The nanobody covers a strand on the target that is rich in lysine and arginine, together with the loops beside it and a greasy patch formed where helices pack nearby. The positive charge calls for acidic or polar partners, while the patch calls for hydrophobic ones. The target is the bacterial ribonuclease P protein component, which assists the RNA enzyme that trims precursor tRNAs. Every structure and every verdict on binding here is computed; no laboratory affinity measurement supports them.

Target sequence: MNLSKKHNLKTINRKDEIKKILESGKRIYTKYGPIFLYSSNEDKIKKTAILIKKSIGSAVKRNYIKRIFRNLIVNFIINSKSYNRVIFIYNHKNKTGFKELYEELKILNNF
Starting nanobody: DVQLQASGGGSVQAGGSLRLSCVASQNIFSNSLSGWYRQVPGSQRERVALIVDQLTSYAGSVEGRFTISRDNAKNSIYLQMNNLKPEDSAVYYCRANYRGEYWGQGTQVTVSS

This is the structural model for those sequences.
């Protein structure tokens, strides 16, 4: 799938909705943290969120991680018939520098 | 510990088809980001296809030709490879995450022109 034109899906940003999804959603294990899948009955709008603790690194590093993983999650949810909400929590402990983390994430991101 | 066993590789002429299988020792695929990767000697292992629940994603070079699927009752994921090309020749590895990262041992696919 070629994402040369990025999809701009709406973000899950209400704390109540995030909490509900984390409590009731289906958890999927990944190397970089869990993904939560959820079907909201209120609409068919596809929304995503990526949660990264500030302790992971600088704002520049966190925003870069968000951009890469958002693209991955968008690739999965855009064609889903079962889910319209996806939350990814990035909690991967990485003792290497930013460049090596980028190379790891690049392997997961086929644009 | 989870064990993944990949199988189904072989030799085929260009235009042919193969179906790869990956069997897990435990029921993990319904809760795992999993998929298929391939590696040609001297190159980095590259992503071919991923599956998360009912969601799939493919490398651009295989989209429309390869199909990933999952059968939770058989603890398996599959890769149906159609219209194979010589550049698809590689060792194919399955991968899953479930409280750890697990890889199959690989299965060789060879496509002759």
């Amino acid at each position: 799938m070629n994402l040369s034109k990025k999809h701009n899906l709406k973000t899950i940003n209400r704390k109540d909705e995030i909490k509900k999804i984390l409590e009731s959603g289906k958890r999927i294990y990944t190397k970089y943290g869990p993904i939560f899948l959820y079907s909201s009955n209120e609409d068919k709008i596809k929304k995503t969120a990526i949660l990264i603790k500030k302790s992971i690194g600088s704002a520049v590093k966190r925003n870069y991680i968000k951009r890469i993983f958002r693209n991955l999650i968008v690739n999965f949810i855009i064609n889903s018939k079962s889910y319209n909400r996806v939350i990814f929590i990035y909690n991967h402990k990485n003792k290497t520098g930013f460049k090596e983390l980028y190379e790891e994430l690049k392997i997961l991101n086929n644009f | 510990d989870v064990q993944l066993q990949a199988s189904g590789g072989g030799s085929v002429q260009a235009g042919g088809s193969l179906r790869l299988s990956c069997v897990a020792s435990q029921n993990i695929f319904s809760n795992s980001l999993s998929g298929w990767y391939r590696q040609v000697p001297g190159s980095q292992r590259e992503r071919v296809a991923l599956i998360v629940d009912q969601l799939t994603s493919y490398a651009g070079s295989v989209e429309g030709r390869f199909t990933i699927s999952r059968d939770n009752a058989k603890n398996s994921i599959y890769l149906q490879m159609n219209n194979l090309k010589p550049e698809d020749s590689a060792v194919y590895y399955c991968r899953a995450n479930y409280r750890g990262e697990y890889w199959g041992q690989g299965t060789q696919v060879t496509v002759s022109s």

Numbering simply counts along each chain and follows no antibody scheme. In the starting model, the first binding loop (CDR1) lies along the target's Lys26 to Thr30. The second (CDR2) reaches Lys26, Phe76 and the loop at Ser80 to Tyr83, and the third (CDR3) sits over Tyr29, Thr30 and Lys31. This design is the first reference, and each step below is compared with the reference standing at that point.

The first step is S32I/Y98F. Ser32, in CDR1, only grazes the target's Ile28 and Tyr29, while Tyr98, in CDR3, packs against Tyr29. The double mutant is predicted to bind much more weakly, and the reference stays. The model offers no trustworthy placement for either new side chain, so the contacts cannot divide the blame. One possibility is that isoleucine is too bulky for a spot where serine fits.

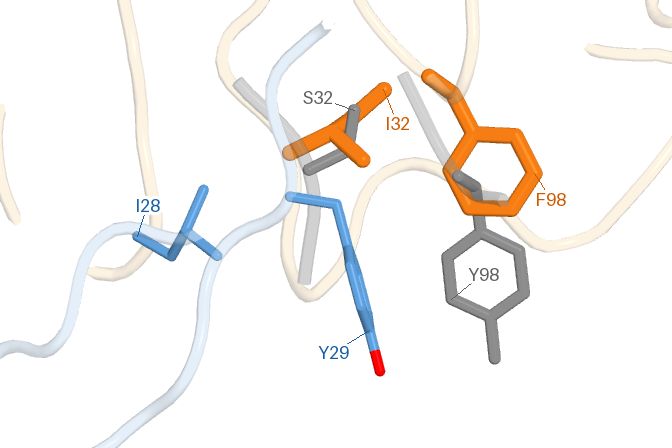
S32I/Y98F beside the target's Ile28 and Tyr29, with the old side chains in gray, the new ones in orange and the target's residues in blue. Throughout, dashed lines are the polar contacts of just the one model drawn; the text goes by what most predictions agree on, which may be fewer bonds.

Next comes Y58V/N97L. The binder's Tyr58, in CDR2, has no lasting contact with the target; Asn97, in CDR3, packs on the target's Thr30 and Lys31. The pair is predicted to bind more weakly, and the reference is kept. Val58 still touches nothing steadily, while Leu97 rests on Thr30 and Tyr32 and no longer on Lys31. A plausible reason is that leucine has nothing polar to offer beside a lysine.

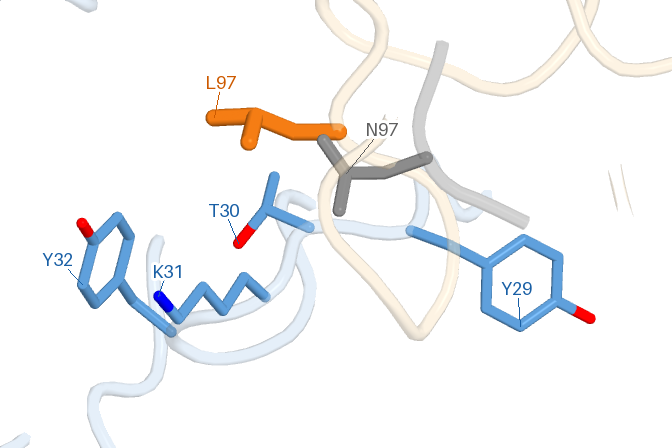
N97L, drawn with the target's Tyr29, Thr30, Lys31 and Tyr32.

N31E changes a CDR1 residue whose side chain hydrogen-bonds to the backbone of the target's Arg27 and whose own backbone pairs with that of Tyr29. The mutant is predicted to bind about as tightly as the reference, which is not replaced. Glu31 keeps the backbone pairing but gives up the bond to Arg27, and the binder's Leu50 gains a contact with the target's Phe111. Perhaps the acid's attraction to the positively charged strand offsets the lost hydrogen bond.

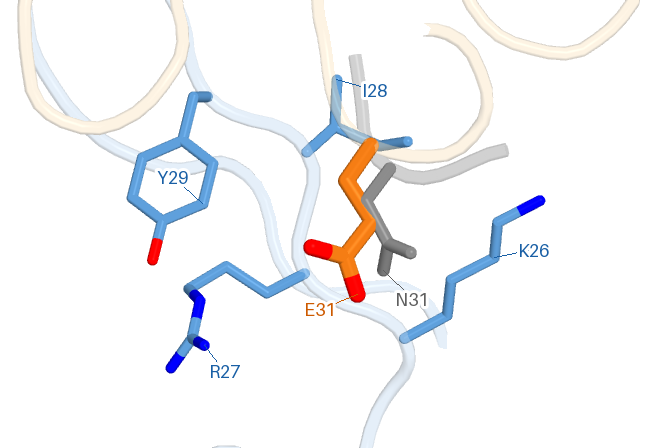
N31E, drawn with the target's Lys26, Arg27, Ile28 and Tyr29.

N97D returns to the CDR3 position where asparagine packs on the target's Thr30 and Lys31. With this single mutation the nanobody is predicted to bind far more tightly, and it becomes the new reference. Asp97 keeps both packing contacts, and its side chain adds a hydrogen bond to the backbone of Lys31. Elsewhere, Leu50 touches the target's Phe111 and Asp53 loses its packing on Tyr83. The likely gain is a negative charge placed beside a lysine.

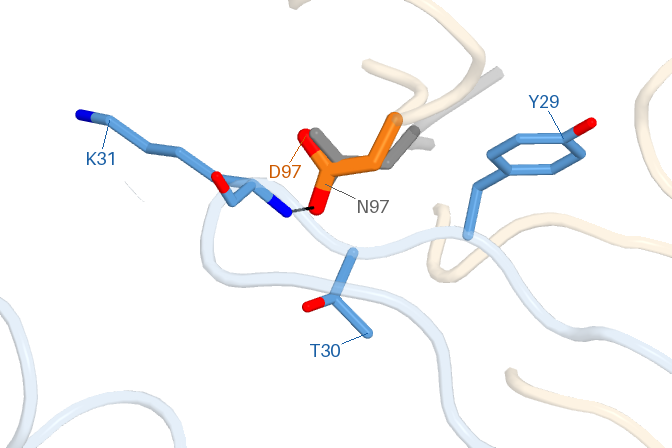
N97D, drawn with the target's Tyr29, Thr30 and Lys31.

L33D/E101D follows. Leu33, in CDR1, pairs through its backbone with the target's Tyr29 and packs on Thr30; Glu101, in CDR3, makes no steady contact in this reference. The double mutant is predicted to bind far more weakly, so Asp97 is carried forward without these changes. Neither new residue has a reliable modelled position. Swapping a greasy leucine for a charged aspartate is the more drastic change and may be the main cost, but the two were not separated.

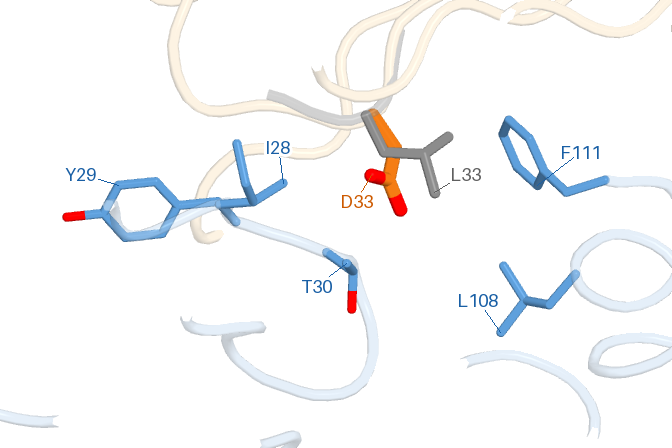
L33D, with the variant laid onto the earlier design's pose, near the target's Ile28, Tyr29, Thr30, Leu108 and Phe111.

V52A/S57Q alters two CDR2 positions. Val52 packs on the target's Phe76 and Phe111; Ser57 also packs on Phe111, and its side chain hydrogen-bonds to the backbone of Asn110. The pair is predicted to bind more tightly and becomes the reference. The whole pose shifts: Ala52 now packs on Ile28 and Phe76, while Gln57 packs on Asn75 and Phe76 and hydrogen-bonds to the backbone of Leu72. Leu33 and Leu50 both settle on Phe76, Asn31 packs on Tyr29, and Arg99 leaves Tyr29. Glutamine's longer polar side chain may help by reaching the helix, though the credit belongs to the pair.

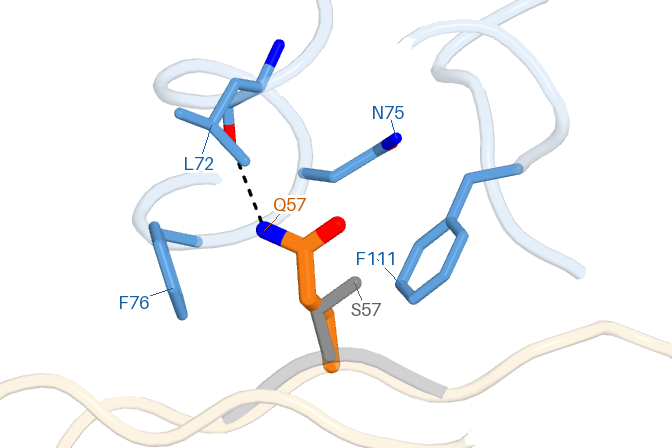
S57Q, with the old binder laid onto the new pose, near the target's Leu72, Asn75, Phe76 and Phe111.

Q57Y tests that CDR2 position by itself, replacing the glutamine that bonds to the backbone of the target's Leu72 and packs on Asn75 and Phe76. The prediction is much weaker binding, and Gln57 stays in the reference. Tyr57 packs on Asn75, Phe76 and Phe111 but has no bond to Leu72. The mutant also relieves a like-charge approach between the binder's Glu101 and the target's Glu104, which evidently does not compensate. The missing hydrogen bond is the likeliest cost.

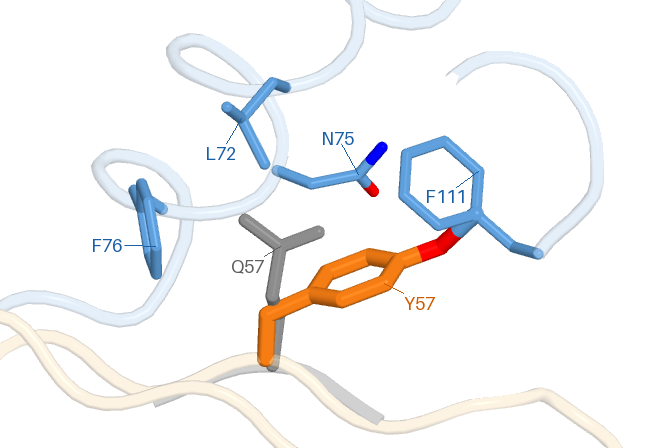
Q57Y, drawn with the target's Leu72, Asn75, Phe76 and Phe111.

In Q57Y/A59Y, the same glutamine is replaced along with Ala59, a CDR2 residue that has no steady contact with the target. This version, too, is expected to bind far more weakly, and the reference is unchanged. Here Tyr57 packs on Asn75 and hydrogen-bonds to it, yet the link to the backbone of Leu72 is missing, as is the packing on Phe76. Tyr59 finds no steady partner. The aromatic ring seems a poor substitute for glutamine's amide.

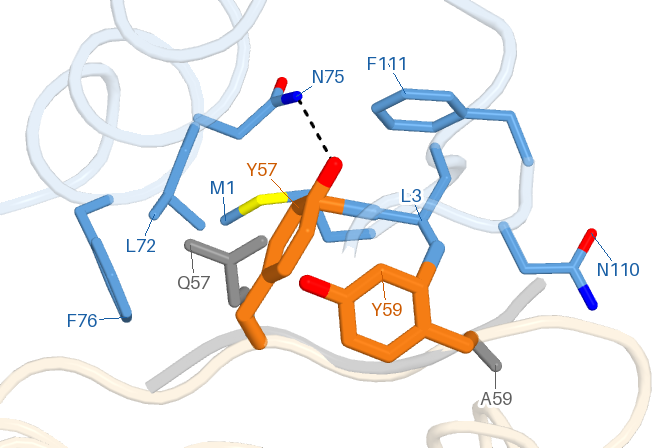
Q57Y/A59Y, drawn with the target's Met1, Leu3, Leu72, Asn75, Phe76, Asn110 and Phe111.

D97T alters the CDR3 aspartate, which packs on the target's Thr30 and Lys31 and bonds to the backbone of Lys31. The mutant is predicted to bind more weakly, so the aspartate remains. Thr97 keeps the packing, but its side chain now hydrogen-bonds to the backbone of Tyr29, and the binder's Arg99 gains a hydrogen bond to Tyr29. Since hydrogen bonding is not lost overall, the missing negative charge beside Lys31 is the more likely explanation.

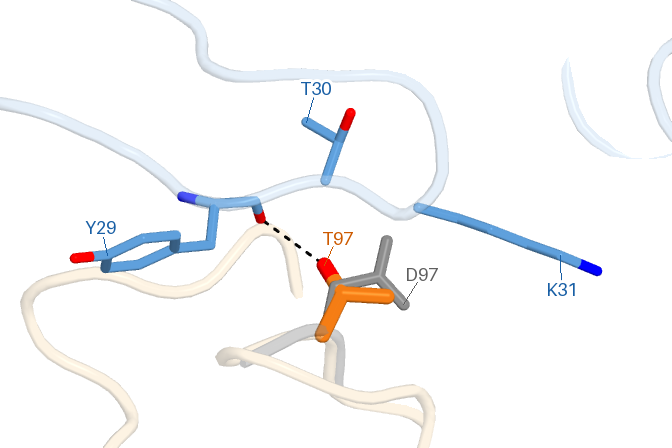
D97T, drawn with the target's Tyr29, Thr30 and Lys31.

S30D/Q54E brings two acids. Ser30, in CDR1, makes a backbone hydrogen bond to the target's Lys26; Gln54, in CDR2, hydrogen-bonds to Ser82. Together the mutations are predicted to yield tighter binding, and the double mutant becomes the reference. Asp30 retains the backbone bond and adds a salt bridge with Lys26, while Glu54 keeps its bond to Ser82. The binder's Arg70 comes close to Lys26, an unfavorable like-charge approach. The new salt bridge is a reasonable source of the gain, but neither mutation is tested alone.

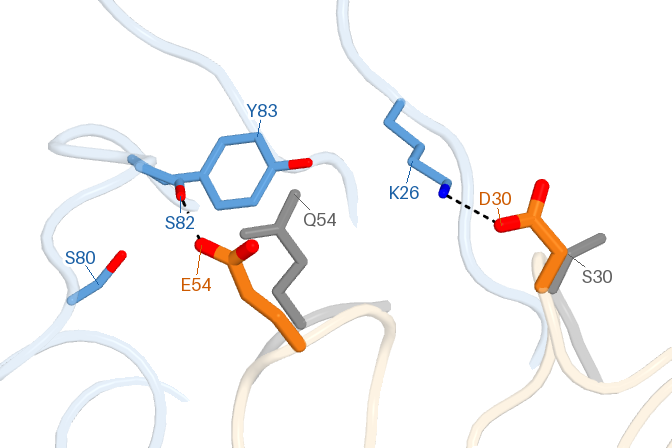
S30D/Q54E, drawn with the target's Lys26, Ser80, Ser82 and Tyr83.

D53G/T56L also falls in CDR2. Asp53 forms a salt bridge with the target's Lys26, hydrogen-bonds to Tyr83 and packs on both; Thr56 makes only slight contact with Asn75 and Phe76. The double mutant is predicted to bind more weakly and is set aside. Gly53 has only faint contact with Lys26, Ile28 and Leu37, and Leu56 touches the same two residues as lightly as threonine did. Losing the aspartate's charge and side chain probably accounts for much of the drop.

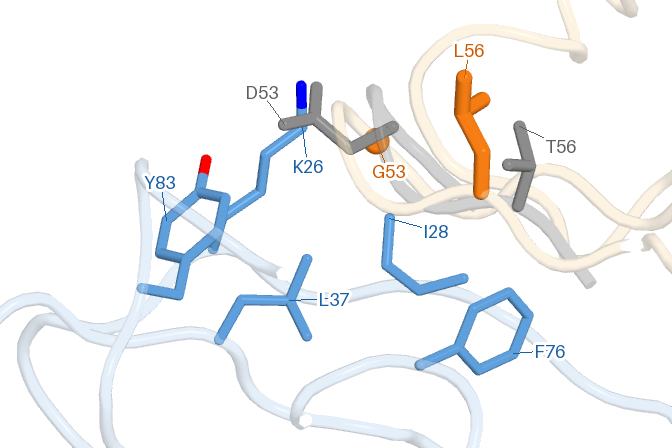
D53G/T56L, drawn with the target's Lys26, Ile28, Leu37, Phe76 and Tyr83.

T56L/E101W pairs the same threonine change with one in CDR3, where Glu101 now packs on the target's Lys31 and forms a salt bridge with it. This combination is predicted to bind more weakly, and the reference holds. Trp101 still packs on Lys31 but cannot form the salt bridge, a likely part of the loss. Leu56 grazes only Phe76. Glu54 gains hydrogen bonds to Ser80 and the backbone of Lys81, while Gln57 loses its bond to Leu72 and Leu55 its packing on Tyr83.

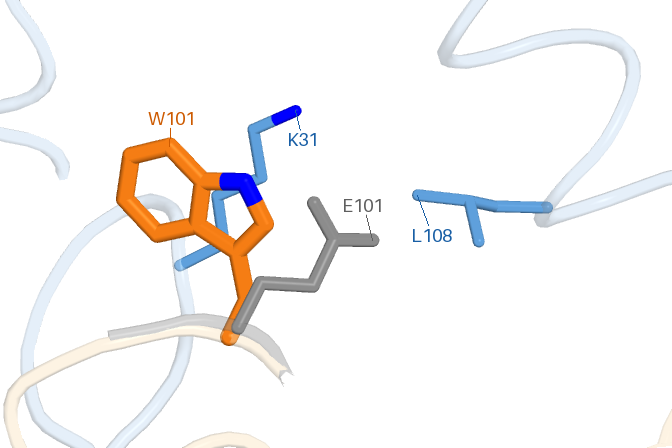
E101W, drawn with the target's Lys31 and Leu108.

A52V/A59Y enlarges two CDR2 alanines. Ala52 packs on the target's Phe76, and Ala59 just reaches Asn110. The pair is predicted to bind more weakly, leaving both alanines in the reference. Val52 packs on Ile28 as well as Phe76, Tyr59 lightly meets Asn110 and Phe111, and Arg99 packs on Tyr29; only Leu55's contact with Tyr83 disappears. These contacts do not explain the decline, though added bulk may fit poorly here.

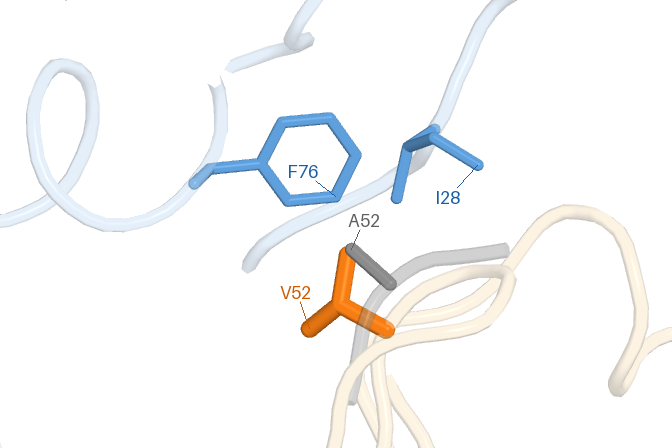
A52V, drawn with the target's Ile28 and Phe76.

N31E/D97Y joins CDR1 and CDR3. Asn31 bonds to the backbone of the target's Arg27 and both pairs with and packs on Tyr29; Asp97 packs on Thr30 and Lys31 and bonds to the backbone of Lys31. The double mutant is predicted to bind far more weakly, and neither change is kept. Glu31 loses the Arg27 bond. Tyr97 packs on Tyr29, Thr30 and Lys31 without the hydrogen bond, and Glu101 loses its packing and salt bridge with Lys31. Glu54 gains bonds around Ser80 to Ser82, while Leu55 leaves Tyr83. Because N31E alone made little difference in the starting design, losing the acid at 97 is the stronger suspect.

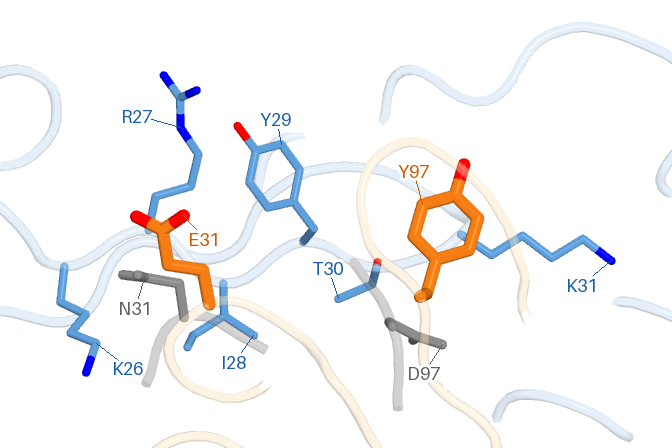
N31E/D97Y, drawn with the target's Lys26, Arg27, Ile28, Tyr29, Thr30 and Lys31.

L33I/D53L changes Leu33, which pairs with the target's Tyr29 through its backbone and packs on Thr30 and Phe76, and Asp53, with its salt bridge to Lys26 and hydrogen bond to Tyr83. Predicted binding falls sharply, and the reference stands. The pose shifts: Ile33 keeps the pairing and Thr30 but trades Phe76 for Phe111, while Leu53 packs on Lys26, Leu37 and Phe76. Glu54 also loses its bond to Ser82. Replacing an acid beside Lys26 with a greasy side chain is a likely cause, though the isoleucine may contribute.

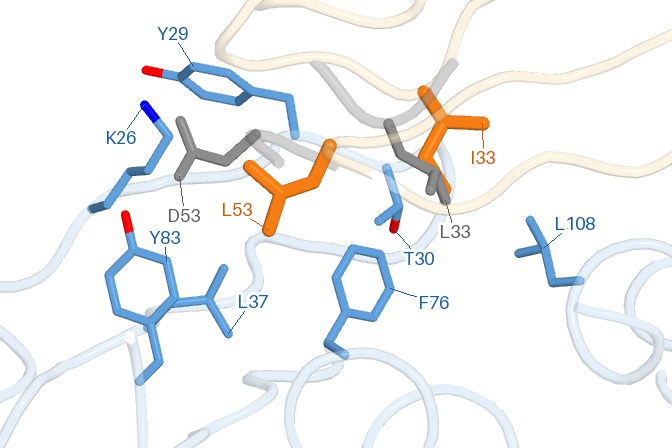
L33I/D53L, drawn with the target's Lys26, Tyr29, Thr30, Leu37, Phe76, Tyr83 and Leu108.

N31H/R95I targets Asn31, with its bonds to the target's Arg27 and Tyr29, and Arg95, a CDR3 residue that barely meets Lys31. The double mutant is predicted to bind much more weakly and is not adopted. The pose moves, His31 is left with no steady contact, and Ile95 packs on the target's Val60 instead. Glu101 also stops packing on Lys31. The loss of Asn31's hydrogen bonds probably matters, but the shift makes it hard to separate the two mutations.

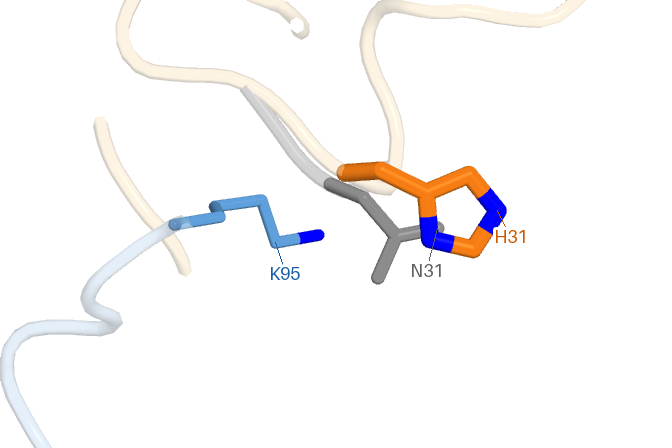
N31H, with the old binder laid onto the new pose, near the target's Lys95.

S32A trims the CDR1 serine that lightly touches the target's Ile28 and Tyr29. Predicted binding is essentially unchanged, and the reference keeps its serine. Ala32 makes the same light contacts, which suggests that the hydroxyl contributes little.

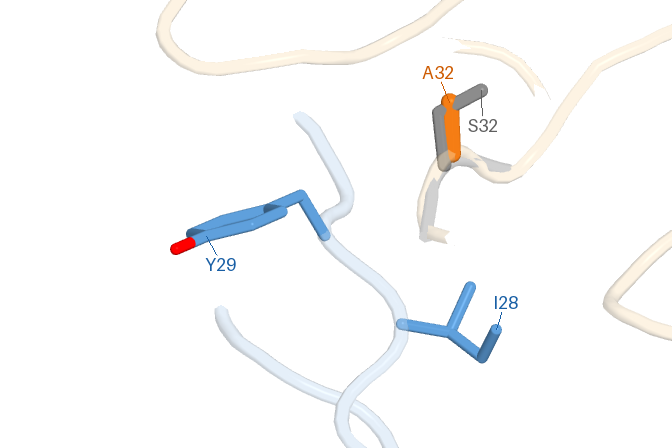
S32A, drawn with the target's Ile28 and Tyr29.

L33F/D53E enlarges both Leu33, which packs on the target's Thr30 and Phe76, and Asp53, which holds Lys26 and Tyr83. The pair is predicted to bind more weakly, and the reference is retained. Phe33 adds contacts with Leu72 and Leu108, and Glu53 keeps the salt bridge and hydrogen bond while also packing on Leu37. Yet the pose shifts, Asp30 loses its backbone bond to Lys26, and Leu50 leaves Phe76. The larger side chains may disturb a fit that suited the smaller ones.

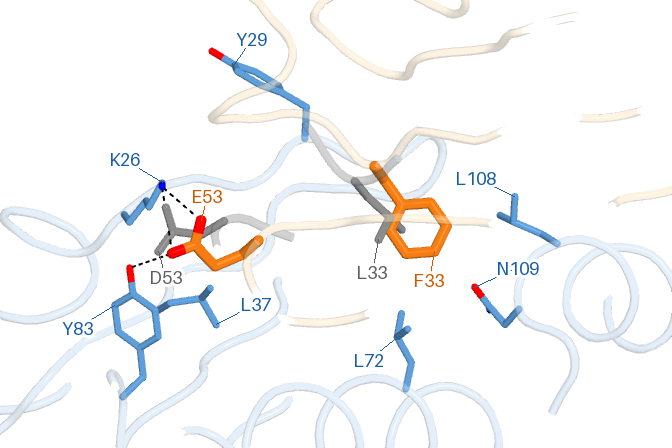
L33F/D53E, drawn with the target's Lys26, Tyr29, Leu37, Leu72, Tyr83, Leu108 and Asn109.

The best design overall is therefore the reference set by S30D/Q54E, which also carries N97D and V52A/S57Q. It is predicted to bind far more tightly than the starting nanobody, with a confidently modelled interface.

Best design: DVQLQASGGGSVQAGGSLRLSCVASQNIFDNSLSGWYRQVPGSQRERVALIADELTQYAGSVEGRFTISRDNAKNSIYLQMNNLKPEDSAVYYCRADYRGEYWGQGTQVTVSS

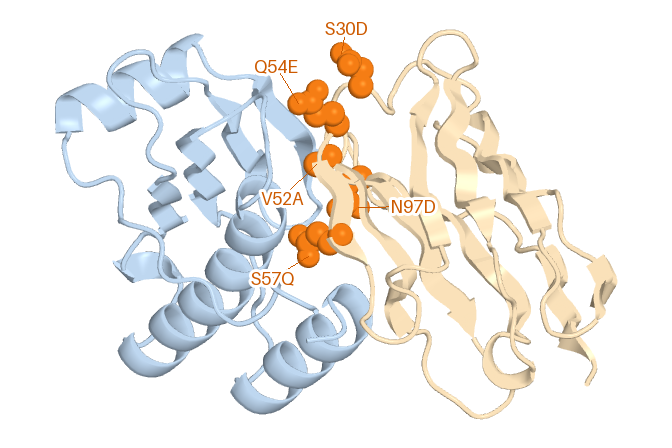
The whole final complex, with the target in pale blue, the binder in pale orange and the side chains that differ from the start shown as orange spheres.

What the predictions favor is a binder that sets acids against the target's positive strand and modest, well-fitted side chains against its greasy patch. The clearest case is position 97, beside Lys31: aspartate far outdoes asparagine, threonine alone is weaker, and leucine and tyrosine fare poorly in combinations. Aspartate at 53 is also favored, facing Lys26 and Tyr83; glycine, leucine and glutamate there all appear in weaker designs, each alongside another mutation. Acids at 30 and 101 suit Lys26 and Lys31, though neither position is tested in isolation.

Position 57 wants glutamine, which can bond to the backbone of Leu72; tyrosine alone is much worse. Alanine at 52 and leucine at 33 suit the surface around Phe76, but the evidence comes only from paired mutations. Asparagine at 31 holds Arg27 and Tyr29; glutamate was tolerated in the starting design, while histidine appears only in a much weaker pair. Position 32 accepts serine or alanine, and Tyr98 is best left in place on Tyr29, since its only replacement came in a failed pair.

The things to avoid are giving up an acid beside Lys26 or Lys31, putting an aromatic ring at 57, and assuming that more bulk or more contacts mean tighter binding: several variants gained contacts and were still predicted to bind more weakly.